Interviewer: The target is a DUF1454 domain-containing protein from Enterobacterales, and the starting design is an 89-residue minibinder.

Target sequence: MRYAAYFTLILLTSGLTNQVNAHPVSMPLPETAPYLSPDAPTFELTITQFRQQYSQLFTATPLQEFRAIKTGAMQKLVTIAATKISETVYASTVLEVGTAKIKSIQLTWLPVPGNQATASRQQAMSYITNIIHFFSPQLTTKQCREHLEQLLTVGKGKAYTLSNEGAVRYILSDKGEGGMTFAAEPVKLILSETK

Starting design: NEELEEELEEEYQELEEEFEELEENEPLEKLRKLLKKAKKLYKRMKENGYDWDNDGELEVLDYYAIILKNRIKMLKRKVKEKEEELAAQ

A model of the two together, with the target as the first chain:
Amino acid sequence: MRYAAYFTLILLTSGLTNQVNAHPVSMPLPETAPYLSPDAPTFELTITQFRQQYSQLFTATPLQEFRAIKTGAMQKLVTIAATKISETVYASTVLEVGTAKIKSIQLTWLPVPGNQATASRQQAMSYITNIIHFFSPQLTTKQCREHLEQLLTVGKGKAYTLSNEGAVRYILSDKGEGGMTFAAEPVKLILSETK
Amino acid sequence: NEELEEELEEEYQELEEEFEELEENEPLEKLRKLLKKAKKLYKRMKENGYDWDNDGELEVLDYYAIILKNRIKMLKRKVKEKEEELAAQ
Repeated sequence: MRYAAYFTLILLTSGLTNQVNAHPVSMPLPETAPYLSPDAPTFELTITQFRQQYSQLFTATPLQEFRAIKTGAMQKLVTIAATKISETVYASTVLEVGTAKIKSIQLTWLPVPGNQATASRQQAMSYITNIIHFFSPQLTTKQCREHLEQLLTVGKGKAYTLSNEGAVRYILSDKGEGGMTFAAEPVKLILSETK
Repeated sequence: NEELEEELEEEYQELEEEFEELEENEPLEKLRKLLKKAKKLYKRMKENGYDWDNDGELEVLDYYAIILKNRIKMLKRKVKEKEEELAAQ
């Protein structure tokens, strides 16, 4: 089965890592997305709450309502929803069935030819920076942008790069002219961590 | 039609894999061939009504059509640049 679709190939090894102050690392692409597991973790907010709160906090990078996408047999495992930001920037989410709590929030930049490429990419970078800030509010905006730049630098020429910030895993795949996909996913810390 | 959707999804996945394998210095004929495949698939998607702007519930092919349209724009640019490069030799 092919996983070339933008929703299916950013994977993390499931489980707890001991990299509390994790630096970005590169990993081989796994064959199956971890959020397809029925016991994969969620953020504690629904997609509706996320869109509303994100847009209220970051008025320069608003999100429109997410629209559900039919996925056939996958609908028994997860719900997928996406929203258009621009002709070249889309946000998507993988949601827990029944609750609509977020298992993964993703942002995709589709490159454009010519003079608009820089502005289009900067739009995507701004949305990603604010997603990092939303889930890691202890950071400043500058620190969130620096985190994103570190992911891009470490991930150059690699399938994807990840880093942890607290209980959130950030993932970047930058394929140059093939586009860029970012994800934020909760990590499962409950079983082996003190509060 | 579920069978048609599965067929189009499979074609899209195969084509997307080819897009991901492209290198900076691909032969012109390979780029032209890929562009033709992409245009054919996109036309079939549009003829079957797949469009992000449809009302109601989206289907995965509505989203794939957006990506494919973008890929076609990028392929057209690559073909044009390669043609100009070869003509300057």

How does the binder sit?

Designer: Nothing here is measured; the structures and outcomes are all computed predictions. The binder's first helix reaches target Ala5 and Lys175. In a binder loop, Trp52 rests against target Ala82, Thr83, Lys84 and Tyr90, while the backbone hydrogen-bonds to target Arg67, Ala68 and Lys70. The third helix crosses target Tyr90 and Leu110 through Pro113, also meeting Glu177 and Gly178.

Interviewer: What does Glu14→Trp + Leu58→Met do to the binder?

Designer: It is far inferior by the score, so the start remains the incumbent, the best design so far. Position 14, in the first helix, has no lasting target contact either way. In the loop, Met58 keeps leucine's contacts with target Arg67, Ile69 and Lys70 but loses the backbone hydrogen bond to Ala68. Either edit could be responsible.

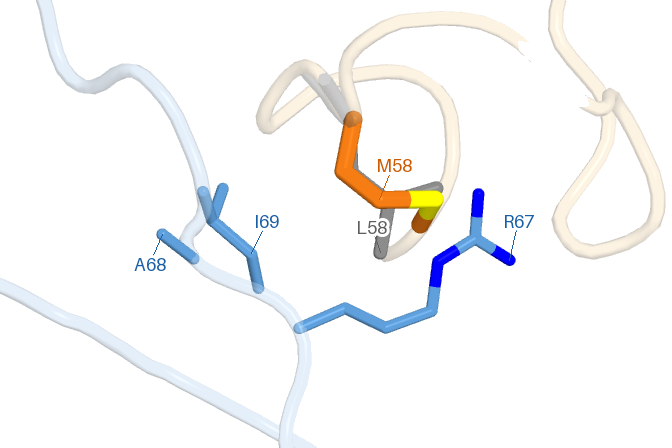
Leu58→Met beside target Arg67, Ala68 and Ile69, with the old side chain gray, the new one orange and target residues blue. In every panel, a dashed line is a polar contact in that particular model; the text counts only contacts that most of the models share.

Interviewer: And Glu59→Ser, in the loop?

Designer: The score is about level. Glu59 lies against target Lys70, whereas the shorter serine only grazes it and Ile69. The binder moves and again loses Leu58's bond to target Ala68, suggesting that bond is dispensable. Level edits are not carried forward.

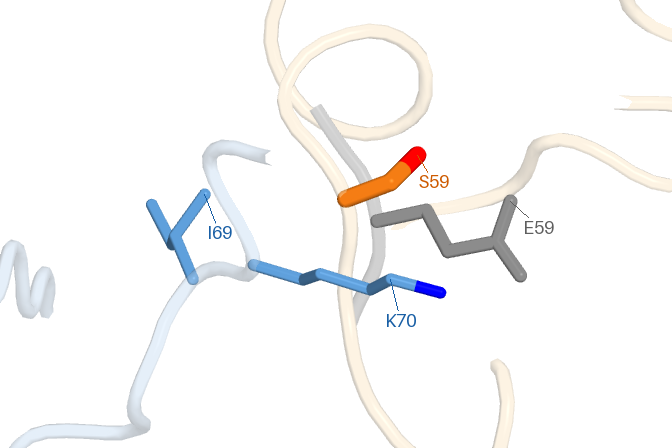
Glu59→Ser beside target Ile69 and Lys70.

Interviewer: What about Glu57→Trp?

Designer: It roughly ties with the incumbent. This loop residue keeps its contact with target Lys70 and adds Ala68, but the broad ring brings no evident benefit.

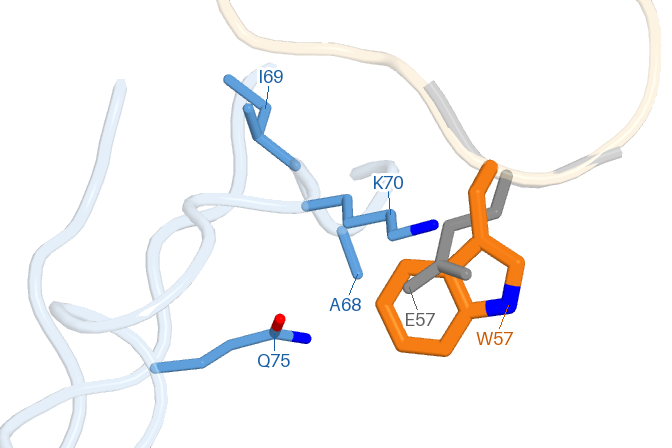
Glu57→Trp with target Ala68, Ile69, Lys70 and Gln75.

Interviewer: How does Arg44→Lys fare?

Designer: Essentially unchanged by the score. One positive side chain replaces another in the second helix, and neither engages the target consistently.

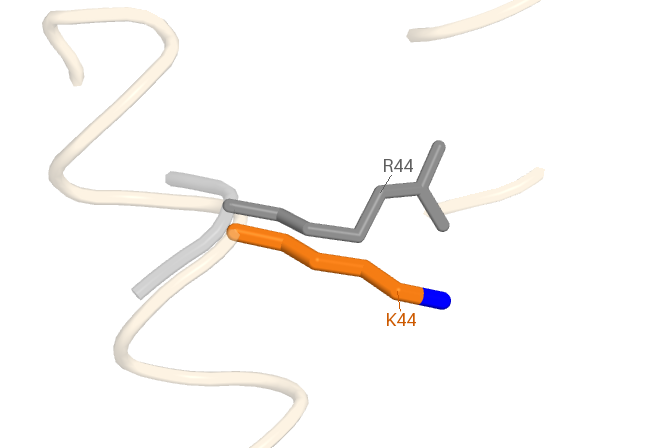
Arg44→Lys, with no target residue near enough to draw.

Interviewer: What happens with Trp52→Glu?

Designer: That step is far inferior by the score. Tryptophan covers target Ala82 through Lys84 and Tyr90, and its backbone bonds to Arg67. With glutamate, the binder cannot be placed reliably. A smaller, charged group is probably a poor substitute for a flat ring lying over those strands.

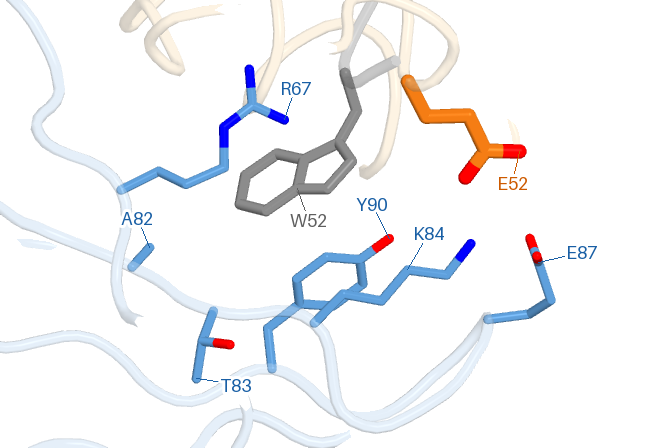
Trp52→Glu laid onto the earlier pose, with target Arg67, Ala82, Thr83, Lys84 and Tyr90.

Interviewer: And Glu57→Tyr?

Designer: By the score, it is inferior. Tyrosine touches target Ala68 in place of Lys70, and binder Met74 loses target Val112 and Pro113. Since tryptophan is tolerated here, bulk alone is no explanation; leaving Lys70 may matter.

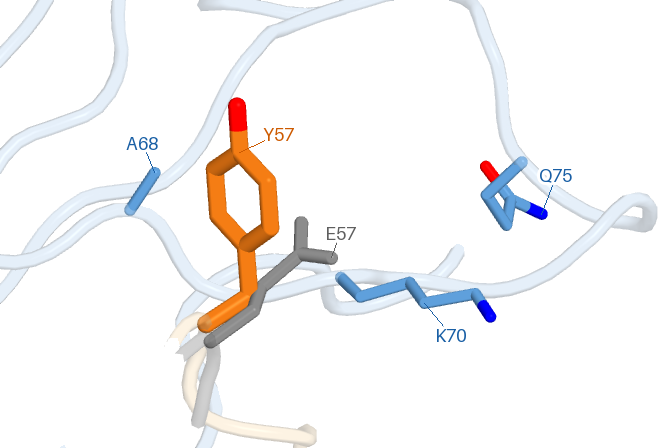
Glu57→Tyr near target Ala68, Lys70 and Gln75.

Interviewer: What comes of Glu16→Trp, in the first helix?

Designer: A design far inferior by the score. Glutamate has no regular target partner in the incumbent, while tryptophan reaches target Thr8. The contacts do not explain the drop.

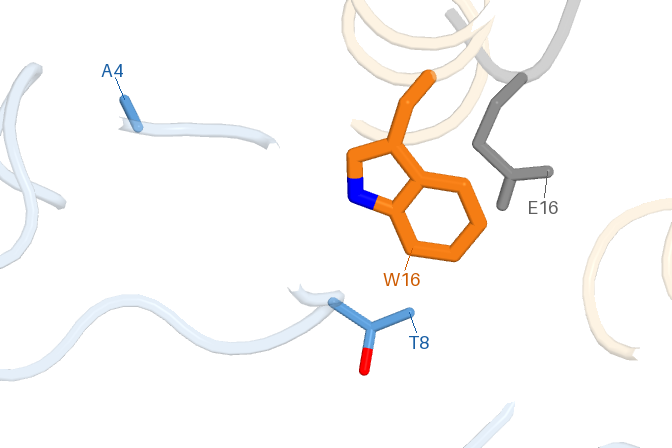
Glu16→Trp near target Ala4 and Thr8.

Interviewer: How about Glu17→Asp + Met74→Phe?

Designer: The pair is inferior by the score. Neither acid at 17 holds a target contact. In the third helix, Met74 lies along target Pro111, Val112 and Pro113, but phenylalanine meets Glu177 and Gly178 instead. The binder repositions, and its Arg77 leaves target Pro113. Flexible methionine may follow that loop better, though neither edit is isolated.

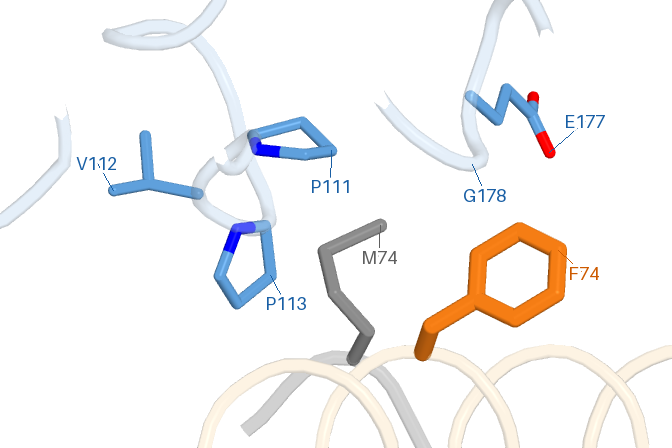
Met74→Phe with target Pro111, Val112, Pro113, Glu177 and Gly178.

Interviewer: And Tyr63→Arg, in the third helix?

Designer: Far inferior by the score. Tyrosine sits against target Phe7 and Tyr90, whereas the arginine variant has no dependable predicted placement. A charge is probably unwelcome among those aromatic rings.

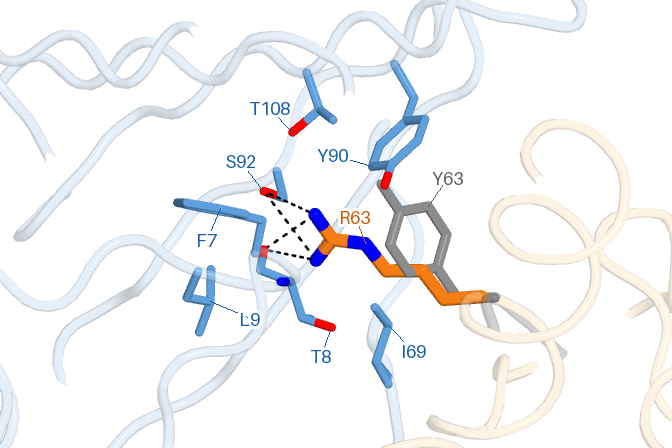
Tyr63→Arg with target Phe7, Leu9, Ile69 and Tyr90.

Interviewer: What does Asn54→Gln + Arg71→Lys give?

Designer: Much the same score. Loop position 54 still bonds to target Arg67 through its backbone, which either residue can supply. Lys71 gives up arginine's hydrogen bond to the backbone of target Gly178 and just brushes Pro111. Binder Met74 also loses target Val112 and Pro113, at no apparent net cost.

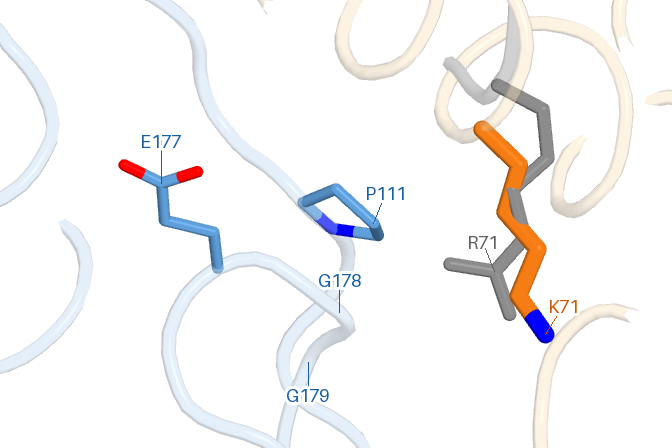
Arg71→Lys near target Pro111, Glu177 and Gly178.

Interviewer: What about Phe19→Tyr, in the first helix?

Designer: It is superior by the score and becomes the incumbent. Phenylalanine makes no persistent target contact, while tyrosine hydrogen-bonds to the backbone of target Glu177. The added hydroxyl plausibly supplies an anchor while preserving the ring. Binder Val60 also gains contact with target Thr71, and binder Arg71 settles against target Gly178.

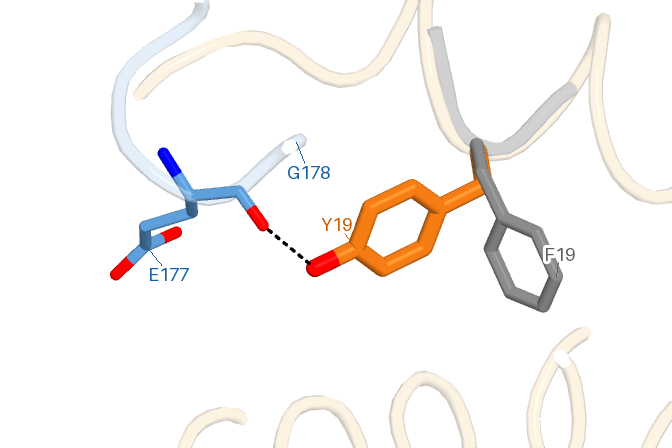
Phe19→Tyr with target Glu177 and Gly178, the old binder laid onto the new pose.

Interviewer: And Asn70→Ser, in the third helix?

Designer: This step is superior by the score, so Ser70 joins Tyr19 in the incumbent. Serine retains asparagine's hydrogen bond to the backbone of target Pro111 but drops the contact with Leu110. A smaller polar group may make that bond with less crowding, although the contacts leave the reason open.

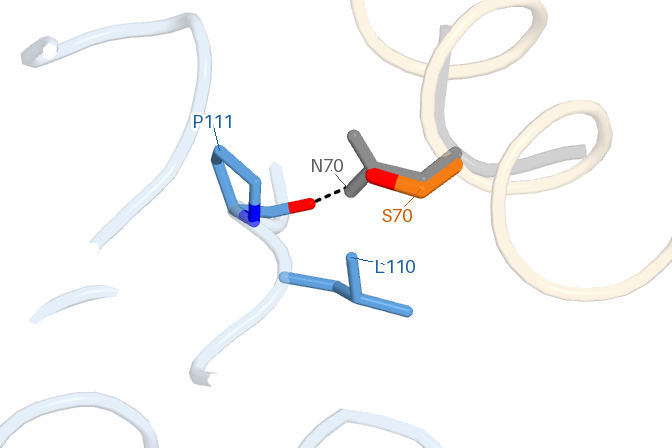
Asn70→Ser beside target Leu110 and Pro111.

Interviewer: How does Tyr63→Asp compare?

Designer: It is far inferior to the incumbent by the score. The residue trades target Tyr90 for Tyr6 as the binder moves, and a new salt bridge from binder Lys69 to target Glu87 does not compensate. Both charges fare badly at 63, which suggests a need for nonpolar surface.

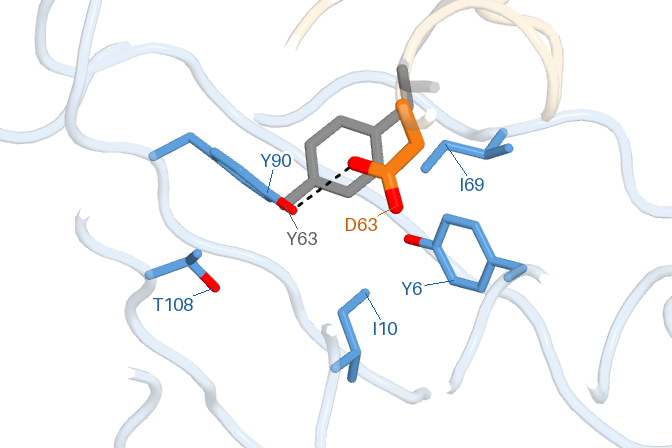
Tyr63→Asp with target Tyr6, Ile10, Ile69 and Tyr90.

Interviewer: And next door, Tyr64→Met?

Designer: The two score about equally. Contact passes from target Tyr6 to Ala5, so the ring seems inessential, but Tyr64 stays.

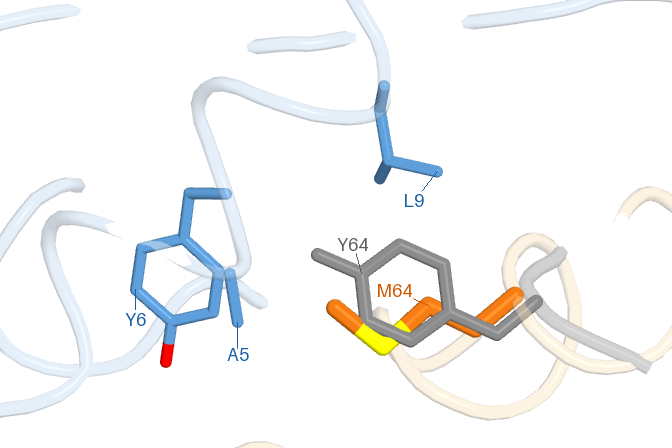
Tyr64→Met near target Ala5, Tyr6 and Leu9.

Interviewer: What follows from Arg77→Glu?

Designer: No real change in the score. The binder moves, yet either side chain reaches from the third helix to target Pro113. That contact probably depends on the carbon chain more than the charge.

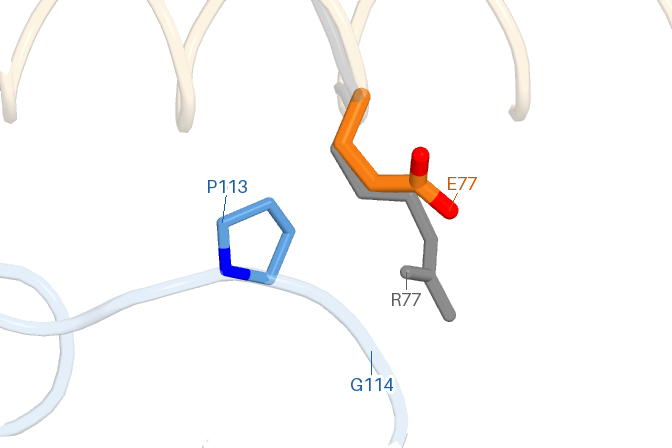
Arg77→Glu beside target Pro113 and Gly114.

Interviewer: What about Trp52→Ser + Lys78→Arg?

Designer: By the score, the pair is far inferior. Serine sustains none of tryptophan's contacts, while Arg78 preserves lysine's salt bridge to target Glu177. The binder resettles, with its Asp55 backbone bonding to target Arg67. Losing the ring is the likelier cause, given Trp52→Glu, but this step does not separate the edits.

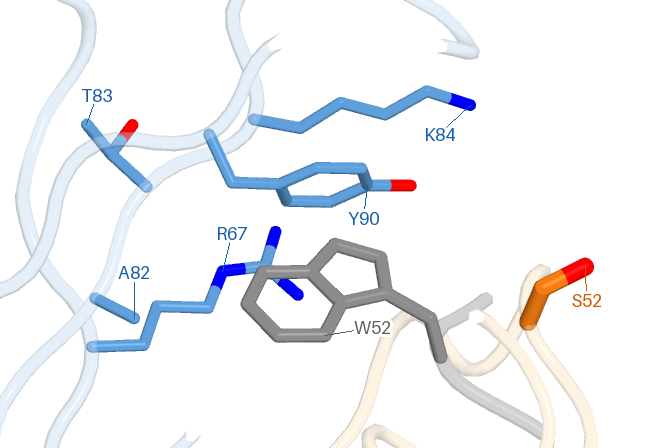
Trp52→Ser with target Arg67, Ala82, Thr83, Lys84 and Tyr90.

Interviewer: And Tyr63→Ile + Ile66→Phe?

Designer: Together they are superior by the score, and both are kept. Tyr63 and Ile66 each touch target Tyr90 beforehand. Ile63 instead meets target Leu9 and Ile69, while Phe66 spreads across Lys84, Glu87, Tyr90 and Leu110. The binder adjusts, gaining salt bridges from its Asp53 to target Lys84 and its Glu59 to target Lys70, while its Val60 leaves target Thr71. Isoleucine may suit the aliphatic patch while phenylalanine supplies a ring beside Tyr90, but the credit belongs to the pair.

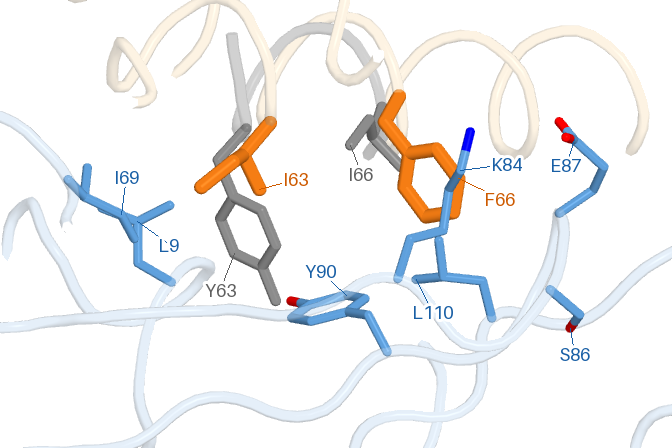
Tyr63→Ile + Ile66→Phe with target Leu9, Ile69, Lys84, Glu87, Tyr90 and Leu110.

Interviewer: Which design is best overall?

Designer: The one carrying Phe19→Tyr + Tyr63→Ile + Ile66→Phe + Asn70→Ser. It is far superior to the start by the score, and its interface is predicted with confidence.

Final design: NEELEEELEEEYQELEEEYEELEENEPLEKLRKLLKKAKKLYKRMKENGYDWDNDGELEVLDIYAFILKSRIKMLKRKVKEKEEELAAQ

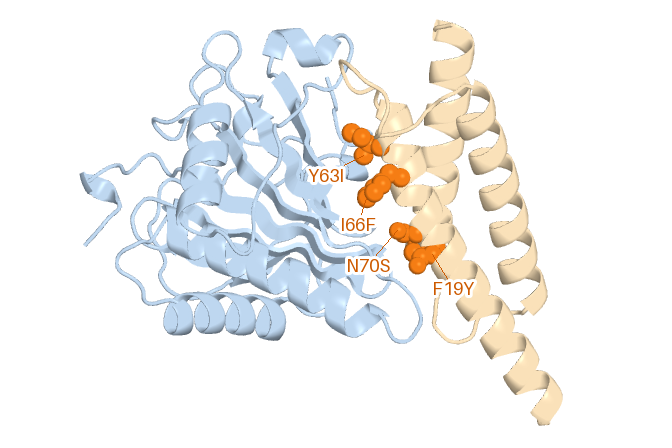
The final complex, with the target pale blue, the binder pale orange and side chains that differ from the start as orange spheres.

Interviewer: What does this target want from a binder?

Designer: The predictions favor tryptophan at binder position 52, covering the target strands around Lys84 and Tyr90, in a loop whose backbone bonds to target Arg67, Ala68 and Lys70. In the third helix they favor a nonpolar pair, isoleucine at 63 with phenylalanine at 66. Tyrosine at 19 adds a hydrogen bond to the backbone of target Glu177. Small serine is preferred at 70, though in the final model it touches target Leu110 and no longer bonds to Pro111. Salt bridges from binder Glu20, Asp53, Glu59, Lys69 and Lys78 surround these contacts, with their individual value unestablished.

The predictions argue against replacing Trp52 with a small or acidic residue, and against a charge at 63, tryptophan at 16 or tyrosine at 57. Keeping Leu58 and Met74 is prudent, though that evidence comes only from paired edits.